Client: What is the lysine on the exposed turn of this bacterial target, the biotin carboxyl carrier protein of acetyl-CoA carboxylase? Here are the sequences.

Target: GHTVKSPMVGTFYRASNPGAKPFVEIGDTIKEGETICIVEAMKILNEIEADKSGTVTKILVDNGQAVEYGQPLYVIE

Starting antibody Fv: VH: EVQLQESGPSLVKPSQTLSLTCSVTGDSTGYAIFNWIRKFPGNKLEYMGYINGLGKIYYNPSLKSRISITRDTSKNQYYLQLNSVTTEDTATYYCARTNVDGGIEYWGQGTTLTVSS VL: DVLMTQTPLSLPVSLGDQASISCRSSQSLLDSDGEDYLEWYLQKPGQSPKLLIYKASNRASGVPDRFSGSGSGTDFTLKISRVEAEDLGVYYCFQYNEKSYTFGAGTKLELK

Predicted starting complex, target first:
């Protein structure tokens, strides 16, 4: 399947709000351009969009974890 | 440690606009919700709305025609406006911030506002 | 709108008693992610509210283990196993599903 990768270094968050329902869960169908997570760098929150449509089959990073440029975040099929 | 402090007038006349400022210090992340909550005489709490780190806003539907929540991120300040107030808007107003994992953990001391002619 | 009904509204106790406070929602607070989006707060006289429990059953940092939350869906309970003087005040449940944010009316825990 296709992997959706982080476009930047930062801290990964699965929801727009702390403690809230995540943007996506395993089994969700998502569309290209849809917000799927946040990466925070230097207190600036960046919404990360899906680069392809598909069904999320894996989530590869934990909420609140550091990510690097190009790091896989989700697998979609 | 995150600290919040409400400021603004203690008395407003009916039909005027209430304006409050929340000043925040000690915050180490942009990943947060900044909430406005009020407590009426008689201890009823009402959730008024929020602004989050992305600038997204929620308003309680019962207030949505009158309420405005804004921010100035360079000053780390958050603002509440409530238009066309009546005596029923008399309350203690709190600003409050979520913990990174959720839950409204950081509260200001509250500021009491009376609406009276 | 999600309505939150707390019972009792007033709960007189003696120190050392077990106390139990109920919160019922008009809609399920259990989300598809398996979490119940319900919190409990205590407001002591002269203080701002303080978070006790998040996601129905998780104690917030620094909250004594005599406090426990339970329940799922529409029915939730906060228990205090041994009431201490510092526990007196008004307890609120709070729901924050995707579309609304609602407090219960409060339960005043007070000495007999």
């Amino acid at each position: 399947g296709h992997t959706v990768k982080s476009p930047m270094v930062g801290t990964f968050y699965r929801a727009s709000n702390p403690g809230a329902k995540p943007f996506v869960e395993i089994g969700d169908t998502i569309k290209e351009g849809e917000t799927i997570c946040i990466v925070e760098a230097m207190k600036i929150l960046n919404e990360i969009e899906a680069d392809k449509s598909g069904t999320v089959t894996k989530i590869l990073v934990d909420n609140g974890q550091a990510v690097e440029y190009g790091q896989p975040l989700y697998v979609i099929e | 440690e995150v600290q919040l402090q409400e400021s603004g007038p203690s008395l407003v006349k009916p039909s005027q606009t209430l304006s409050l400022t929340c000043s925040v210090t000690g915050d180490s992340t942009g990943y947060a919700i900044f909430n406005w909550i009020r407590k009426f005489p008689g201890n009823k709490l009402e959730y008024m709305g929020y602004i989050n780190g992305l600038g997204k806003i929620y308003y309680n539907p019962s207030l949505k025609s009158r309420i405005s929540i804004t921010r100035d991120t360079s000053k780390n300040q958050y603002y509440l406006q409530l238009n066309s107030v009546t005596t029923e808007d008399t309350a203690t107003y709190y600003c409050a911030r979520t913990n990174v994992d959720g839950g409204i953990e950081y509260w200001g001391q509250g500021t009491t506002l009376t609406v009276s002619s | 709108d999600v309505l939150m009904t707390q019972t009792p509204l007033s709960l007189p106790v003696s120190l050392g008693d077990q106390a139990s406070i109920s919160c019922r929602s008009s809609q399920s607070l259990l989300d598809s992610d398996g979490e119940d989006y319900l919190e409990w707060y205590l407001q002591k006289p002269g203080q701002s509210p303080k978070l006790l429990i998040y996601k129905a059953s998780n104690r917030a940092s620094g909250v004594p283990d005599r406090f426990s939350g339970s329940g799922s869906g529409t029915d939730f309970t906060l228990k205090i196993s041994r009431v201490e003087a510092e526990d007196l005040g008004v307890y609120y449940c709070f729901q924050y599903n995707e579309k609304s944010y609602t407090f219960g009316a409060g339960t005043k825990l007070e000495l007999k």

Consultant: That is Lys43, which normally carries biotin. It lies at one edge of the site, while the loop from Ala15 to Lys21 meets both antibody chains. All structures and binding effects here are inferred by computation, not observed. Numbering runs sequentially along each chain. Antibody residues are marked heavy or light, and the rest are the target's.

Client: Heavy Tyr50, in CDR-H2, hydrogen-bonds to Asn17. How would Y50L change the interaction?

Consultant: It is predicted to weaken it greatly, so the starting design remains the running best. No reliable pose emerges. A branched, greasy side chain may suit this polar spot poorly.

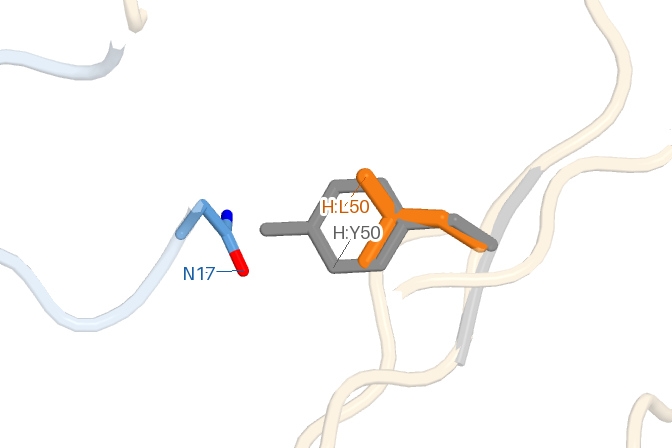
Heavy Y50L laid onto the starting pose near Asn17, with the old side chain gray, the new one orange and target residues blue. In every panel, a dashed line is a polar contact in that particular model; the text goes by what most predictions agree on, which may be fewer bonds.

Client: In CDR-H1, heavy Thr29 hydrogen-bonds to Glu40 and heavy Ala32 grazes Pro18. Are T29S and A32L together expected to increase affinity?

Consultant: Yes, an increase is expected, and the pair becomes the running best. Serine keeps the bond and leucine still only grazes Pro18, so the contacts don't explain the gain or assign it to either substitution.

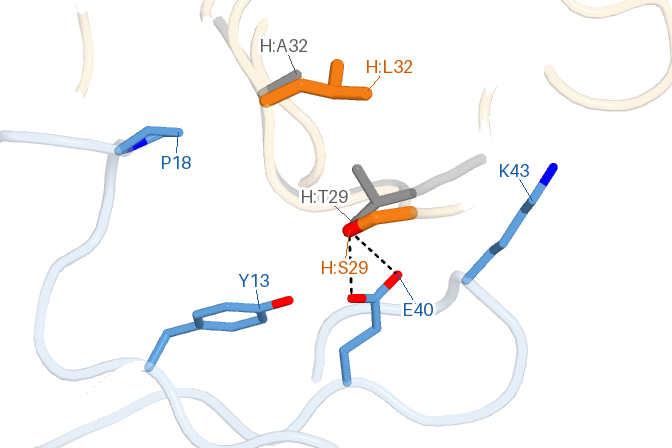
Heavy T29S and A32L with Tyr13, Pro18, Glu40 and Lys43.

Client: Heavy Ser28 brushes Lys43. Heavy Tyr31 rests against Tyr13, Ala15, Asn17, Pro18 and Leu45, and hydrogen-bonds to the backbone of Ala15 and Asn17. Tell me whether S28T with Y31H affects binding.

Consultant: It seems to: predicted binding weakens sharply. Threonine still brushes Lys43. Histidine loses the Ala15 packing and bonds to the backbone of Ser16 instead of Asn17, while heavy Tyr50 loses its Asn17 bond. The smaller ring is the likelier cause, though this round doesn't isolate it.

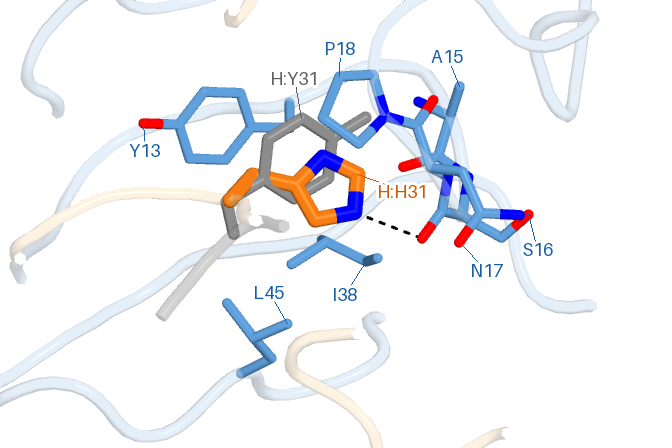
Heavy Y31H with Tyr13, Ala15, Ser16, Asn17, Pro18 and Leu45.

Client: Heavy Ser29 hydrogen-bonds to Glu40. S29G: keep or toss?

Consultant: Toss; modelled binding worsens. Glycine only skims Glu40 and Lys43, and new packing of light Tyr37 on Lys21 doesn't compensate. The hydroxyl that pairs with the carboxylate is probably what is missed.

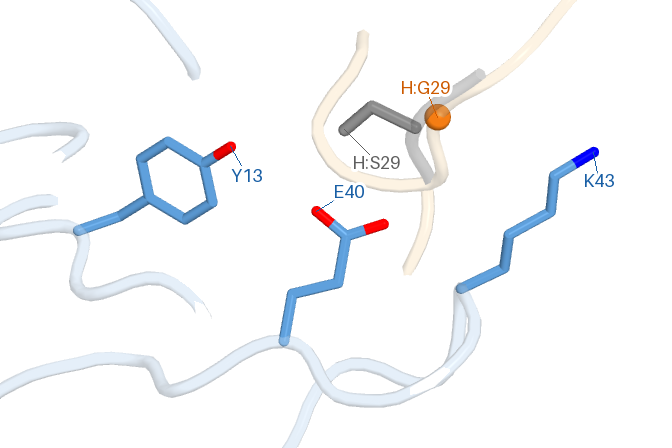
Heavy S29G with Tyr13, Glu40 and Lys43.

Client: Light Asp33, in CDR-L1, sits at the fringe of Lys21, Pro22 and Glu25. How would D33Q change the interaction?

Consultant: It is predicted to strengthen it, so this joins the running best. Glutamine lies against Glu25, although light Ser32 loses its hydrogen bond to Lys21. A neutral amide probably relieves repulsion between two acids.

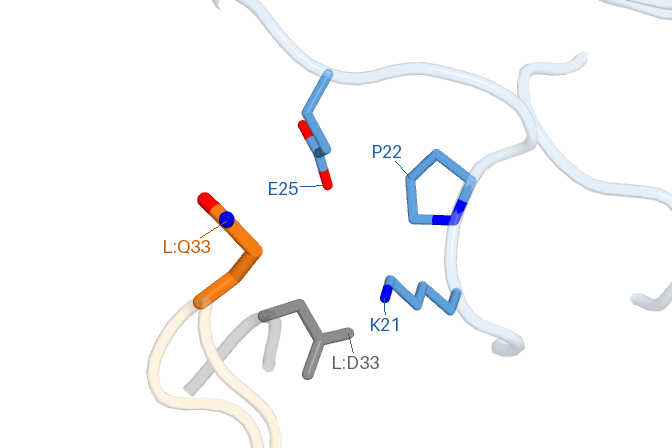
Light D33Q with Lys21, Pro22 and Glu25.

Client: Heavy Ser29 bonds to Glu40, and heavy Val100 in CDR-H3 leans on Tyr13. Are S29I and V100S expected to increase affinity?

Consultant: No; a large decrease is expected, with no dependable pose. One substitution removes a hydroxyl beside an acid, the other a hydrophobic contact with a ring. Either could be responsible.

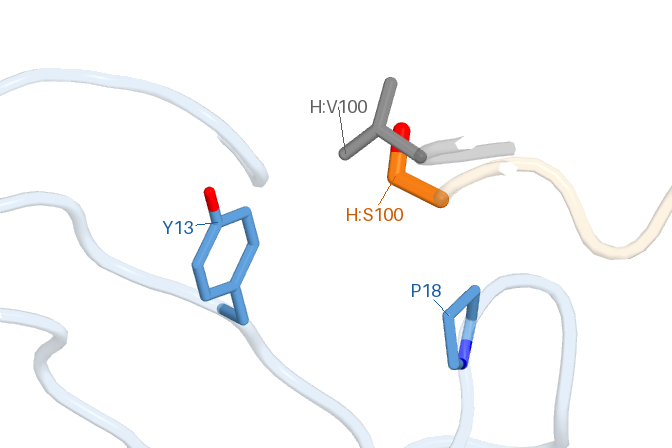
Heavy V100S laid onto the running best's pose, with Tyr13 and Pro18.

Client: Heavy Tyr31 spans Tyr13, Leu45 and the Asn17 loop. Tell me whether Y31S alone affects binding.

Consultant: It seems to: computed binding falls steeply, and no convincing pose is found. Serine has a hydroxyl, but presumably lacks the reach and surface to replace the ring.

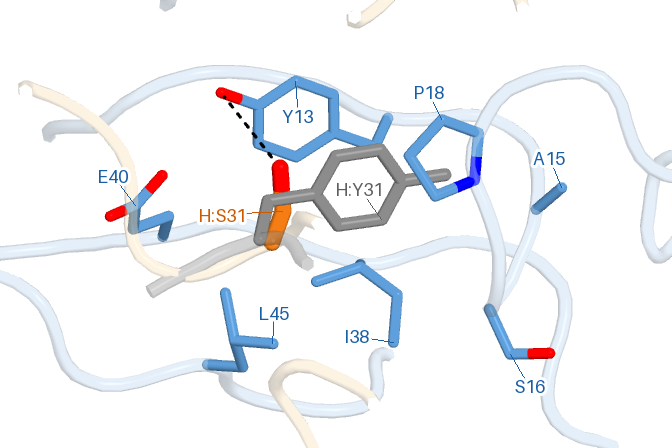
Heavy Y31S with Tyr13, Ala15, Ser16, Pro18, Ile38, Glu40 and Leu45.

Client: Heavy Leu32 just reaches Pro18. L32A, back to the starting residue: keep or toss?

Consultant: Keep; predicted binding improves, giving a new running best. Alanine touches Pro18 just as lightly, so contacts offer no explanation. The result does suggest that T29S supplied the earlier pair's gain.

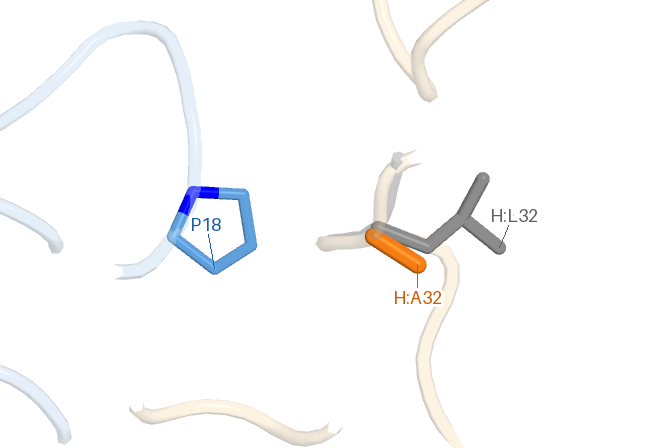
Heavy L32A beside Pro18.

Client: Light Tyr96, in CDR-L3, grazes Gly19. How would Y96F change the interaction?

Consultant: It likely wouldn't, by the prediction, so tyrosine stays. Phenylalanine grazes Gly19 too, while light Lys55 loses its bond to that residue's backbone. The tyrosine hydroxyl appears dispensable.

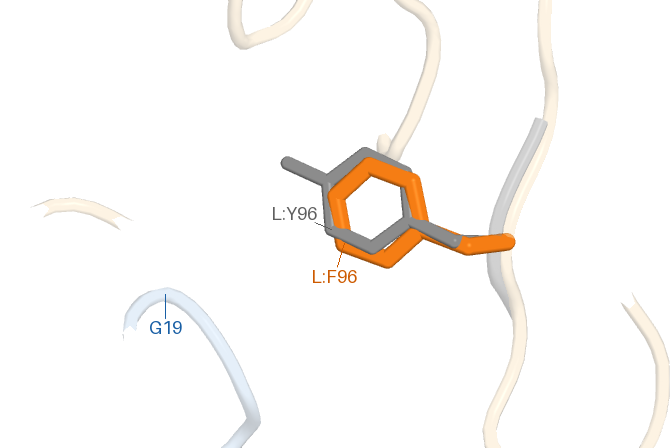
Light Y96F beside Gly19.

Client: Heavy Tyr50 bonds to Asn17, and heavy Gly102 in CDR-H3 skims Pro18 and Gly19. Are Y50L and G102R together expected to increase affinity?

Consultant: No; a large decrease is expected, without a credible pose. Y50L did that alone in an earlier round, so this says little about arginine beyond its failure to rescue the design.

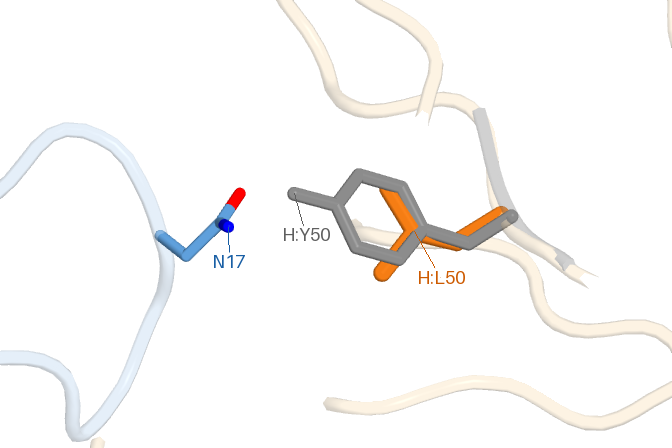
Heavy Y50L laid onto the running best's pose near Asn17.

Client: Heavy Asn99 brushes Pro18, and light Glu98 hydrogen-bonds to the Lys21 backbone. Tell me whether heavy N99Y with light E98Y affects binding.

Consultant: It seems to: modelled binding is much weaker. Heavy Tyr99 only skims Tyr13 and Pro18, and light Tyr98 finds no lasting contact. Heavy Thr98 gains packing on Pro18, but heavy Ser29 loses a bond to Tyr13 and light Lys55 its bond to Gly19. The added bulk may shift the fit, though neither ring can be singled out.

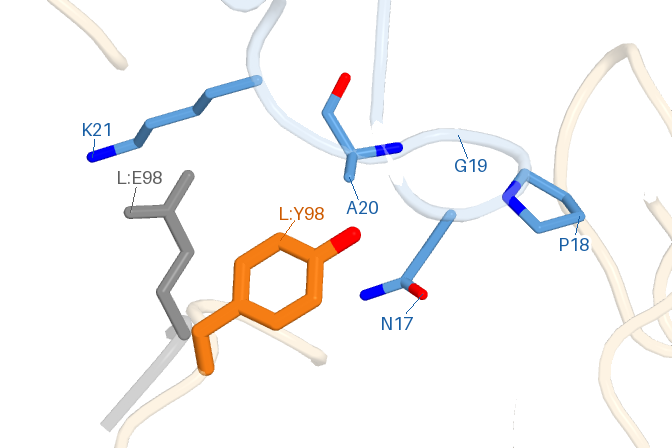
Light E98Y with Asn17, Pro18, Gly19, Ala20 and Lys21.

Client: Heavy Ser28 brushes Lys43, and heavy Lys56 in CDR-H2 forms a salt bridge with Glu47. S28Y with K56I: keep or toss?

Consultant: Toss; predicted binding worsens. Tyrosine adds no real contact, and isoleucine has no stable hold on the target. Losing the charge pair is a plausible cause, but the substitutions aren't separated.

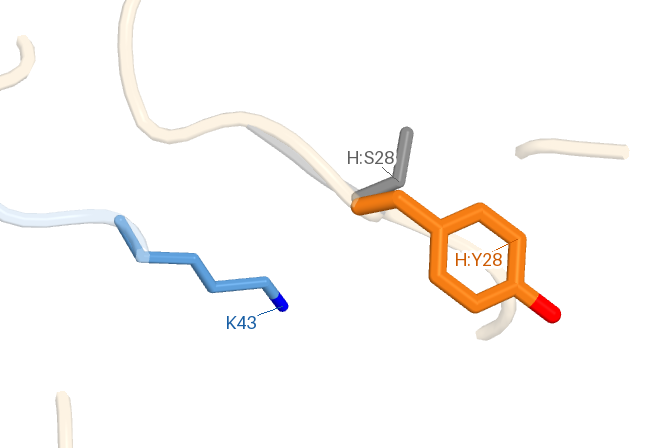
Heavy S28Y beside Lys43.

Client: Heavy Tyr31 both packs against the Asn17 loop and bonds to its backbone. How would Y31L change the interaction?

Consultant: It is predicted to weaken it greatly. Leucine touches Tyr13, Ser16, Asn17 and Pro18, but loses Ala15, Leu45 and both hydrogen bonds. Heavy Asn52 and heavy Leu54 gain contacts with Ser16, while heavy Asp27 loses its Lys43 salt bridge and heavy Ser29 its Glu40 bond. Hydrophobic bulk alone apparently cannot hold the loop in place.

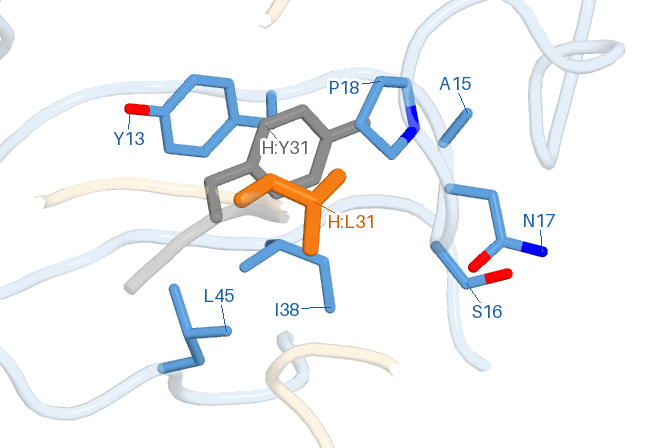
Heavy Y31L with Tyr13, Ala15, Ser16, Asn17, Pro18 and Leu45.

Client: Light Glu98, in CDR-L3, bonds to the Lys21 backbone. Is E98D expected to increase affinity?

Consultant: No; essentially no change is expected, and glutamate stays. The shorter aspartate makes no persistent contact, suggesting that this bond contributes little.

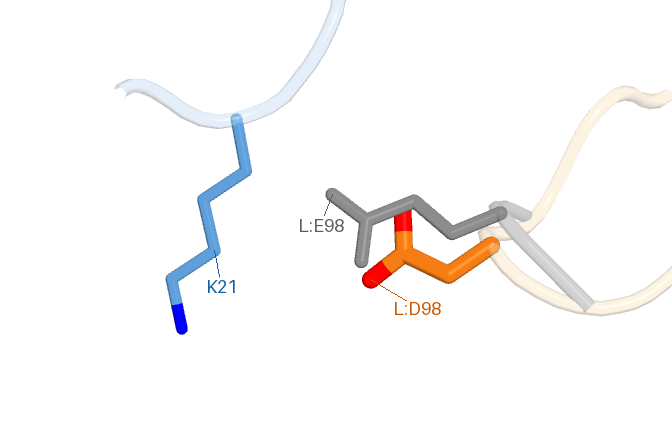
Light E98D beside Lys21.

Client: Heavy Tyr50 hydrogen-bonds to Asn17. Tell me whether Y50N affects binding.

Consultant: It doesn't appear to in the prediction, so tyrosine stays. Asparagine has no steady contact with the target, so the bond seems dispensable. Leucine's trouble probably lies in its greasiness or shape.

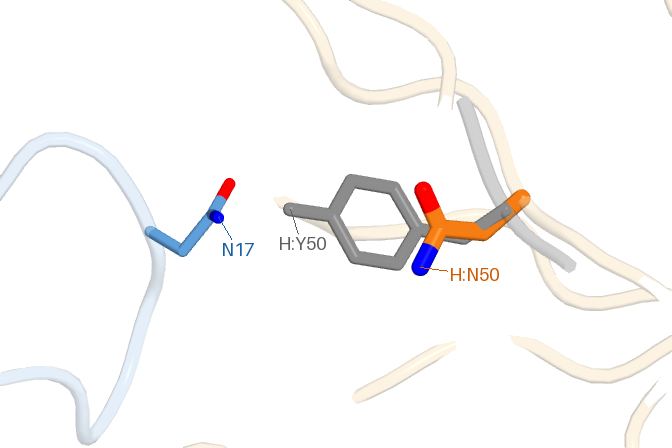
Heavy Y50N beside Asn17.

Client: Heavy Ala32 lightly touches Pro18. A32G: keep or toss?

Consultant: Toss; computed binding is far worse. The slight contact remains, so the cause isn't visible at the interface. Glycine may loosen the backbone next to heavy Tyr31, whereas alanine could steady it without leucine's bulk.

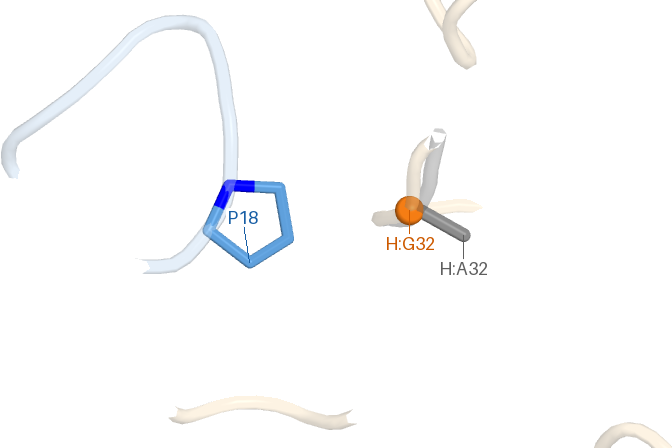
Heavy A32G beside Pro18.

Client: Light Tyr96 grazes Gly19. How would Y96N change the interaction?

Consultant: Little if at all, the prediction says, so it isn't carried forward. Asparagine drifts out of contact, light Glu98 gains packing on Ala20, and heavy Ile33 loses its packing on Pro18. Even the ring seems optional here.

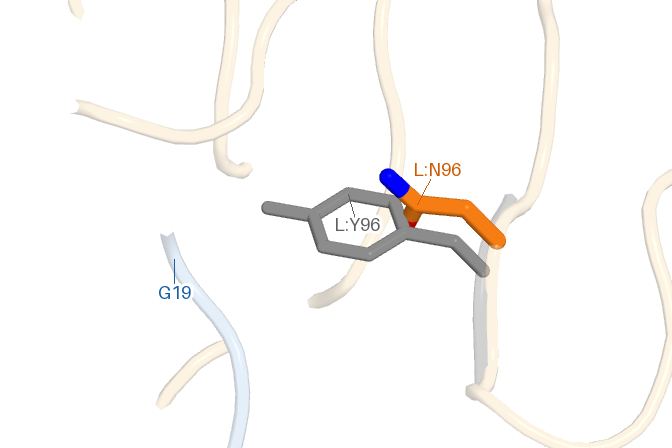
Light Y96N beside Gly19.

Client: Light Ser32 now only brushes Lys21. Is S32R expected to increase affinity?

Consultant: No; about the same affinity is expected, and serine stays. Arginine finds no lasting partner despite the nearby Glu25, and heavy Ser29 loses its Tyr13 bond. This position probably faces mostly solvent.

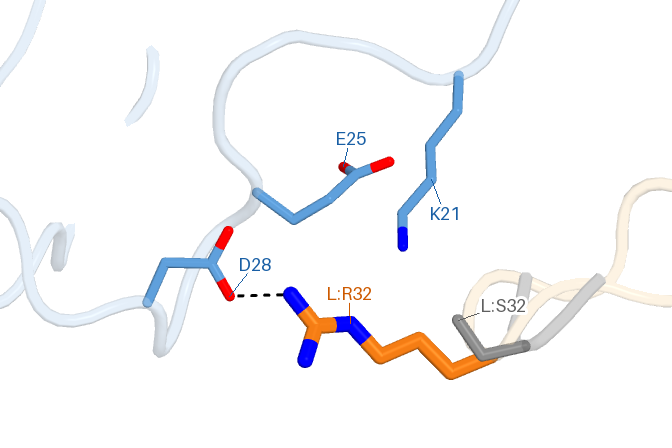
Light S32R with the target's Lys21, Glu25 and Asp28.

Client: Which design is best overall?

Consultant: The one carrying heavy T29S and light D33Q, with heavy Ala32 restored. It is predicted to bind far better than the start, with a confidently modelled interface.

Final design: VH: EVQLQESGPSLVKPSQTLSLTCSVTGDSSGYAIFNWIRKFPGNKLEYMGYINGLGKIYYNPSLKSRISITRDTSKNQYYLQLNSVTTEDTATYYCARTNVDGGIEYWGQGTTLTVSS VL: DVLMTQTPLSLPVSLGDQASISCRSSQSLLDSQGEDYLEWYLQKPGQSPKLLIYKASNRASGVPDRFSGSGSGTDFTLKISRVEAEDLGVYYCFQYNEKSYTFGAGTKLELK

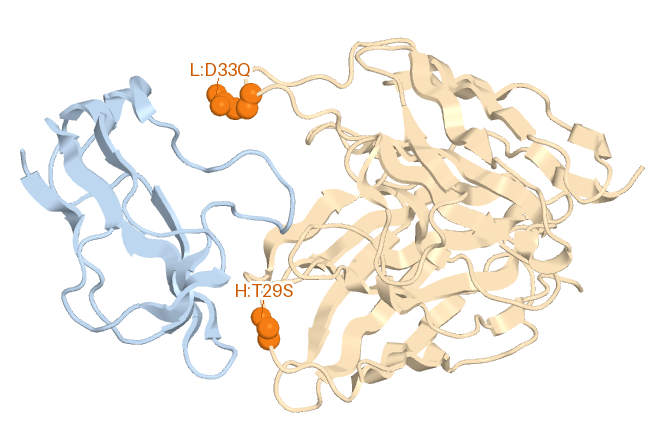
The final complex, with the target pale blue, the antibody pale orange and side chains that differ from the start as orange spheres.

Client: What does this target want from a binder?

Consultant: The predictions favor tyrosine at heavy 31, packing between Tyr13, Leu45 and the Asn17 loop while bonding to that loop's backbone. They favor a small hydroxyl at heavy 29 for Glu40 and Tyr13, alanine at heavy 32, and neutral glutamine at light 33 beside Glu25. Heavy 50 accepts tyrosine or asparagine.

Around that core, heavy Asp27 pairs with Lys43 and heavy Lys56 with Glu47, and heavy Asn52 bonds to Asn17. Heavy Ile33, heavy Leu54 and heavy Val100 supply packing at Pro18, Ile38 and Tyr13 respectively. None of these is tested singly. Light 32, 96 and 98 tolerate the single substitutions tried.

The predictions argue against serine or leucine at heavy 31, leucine at heavy 50, glycine at heavy 29 or 32, and an acid facing Glu25.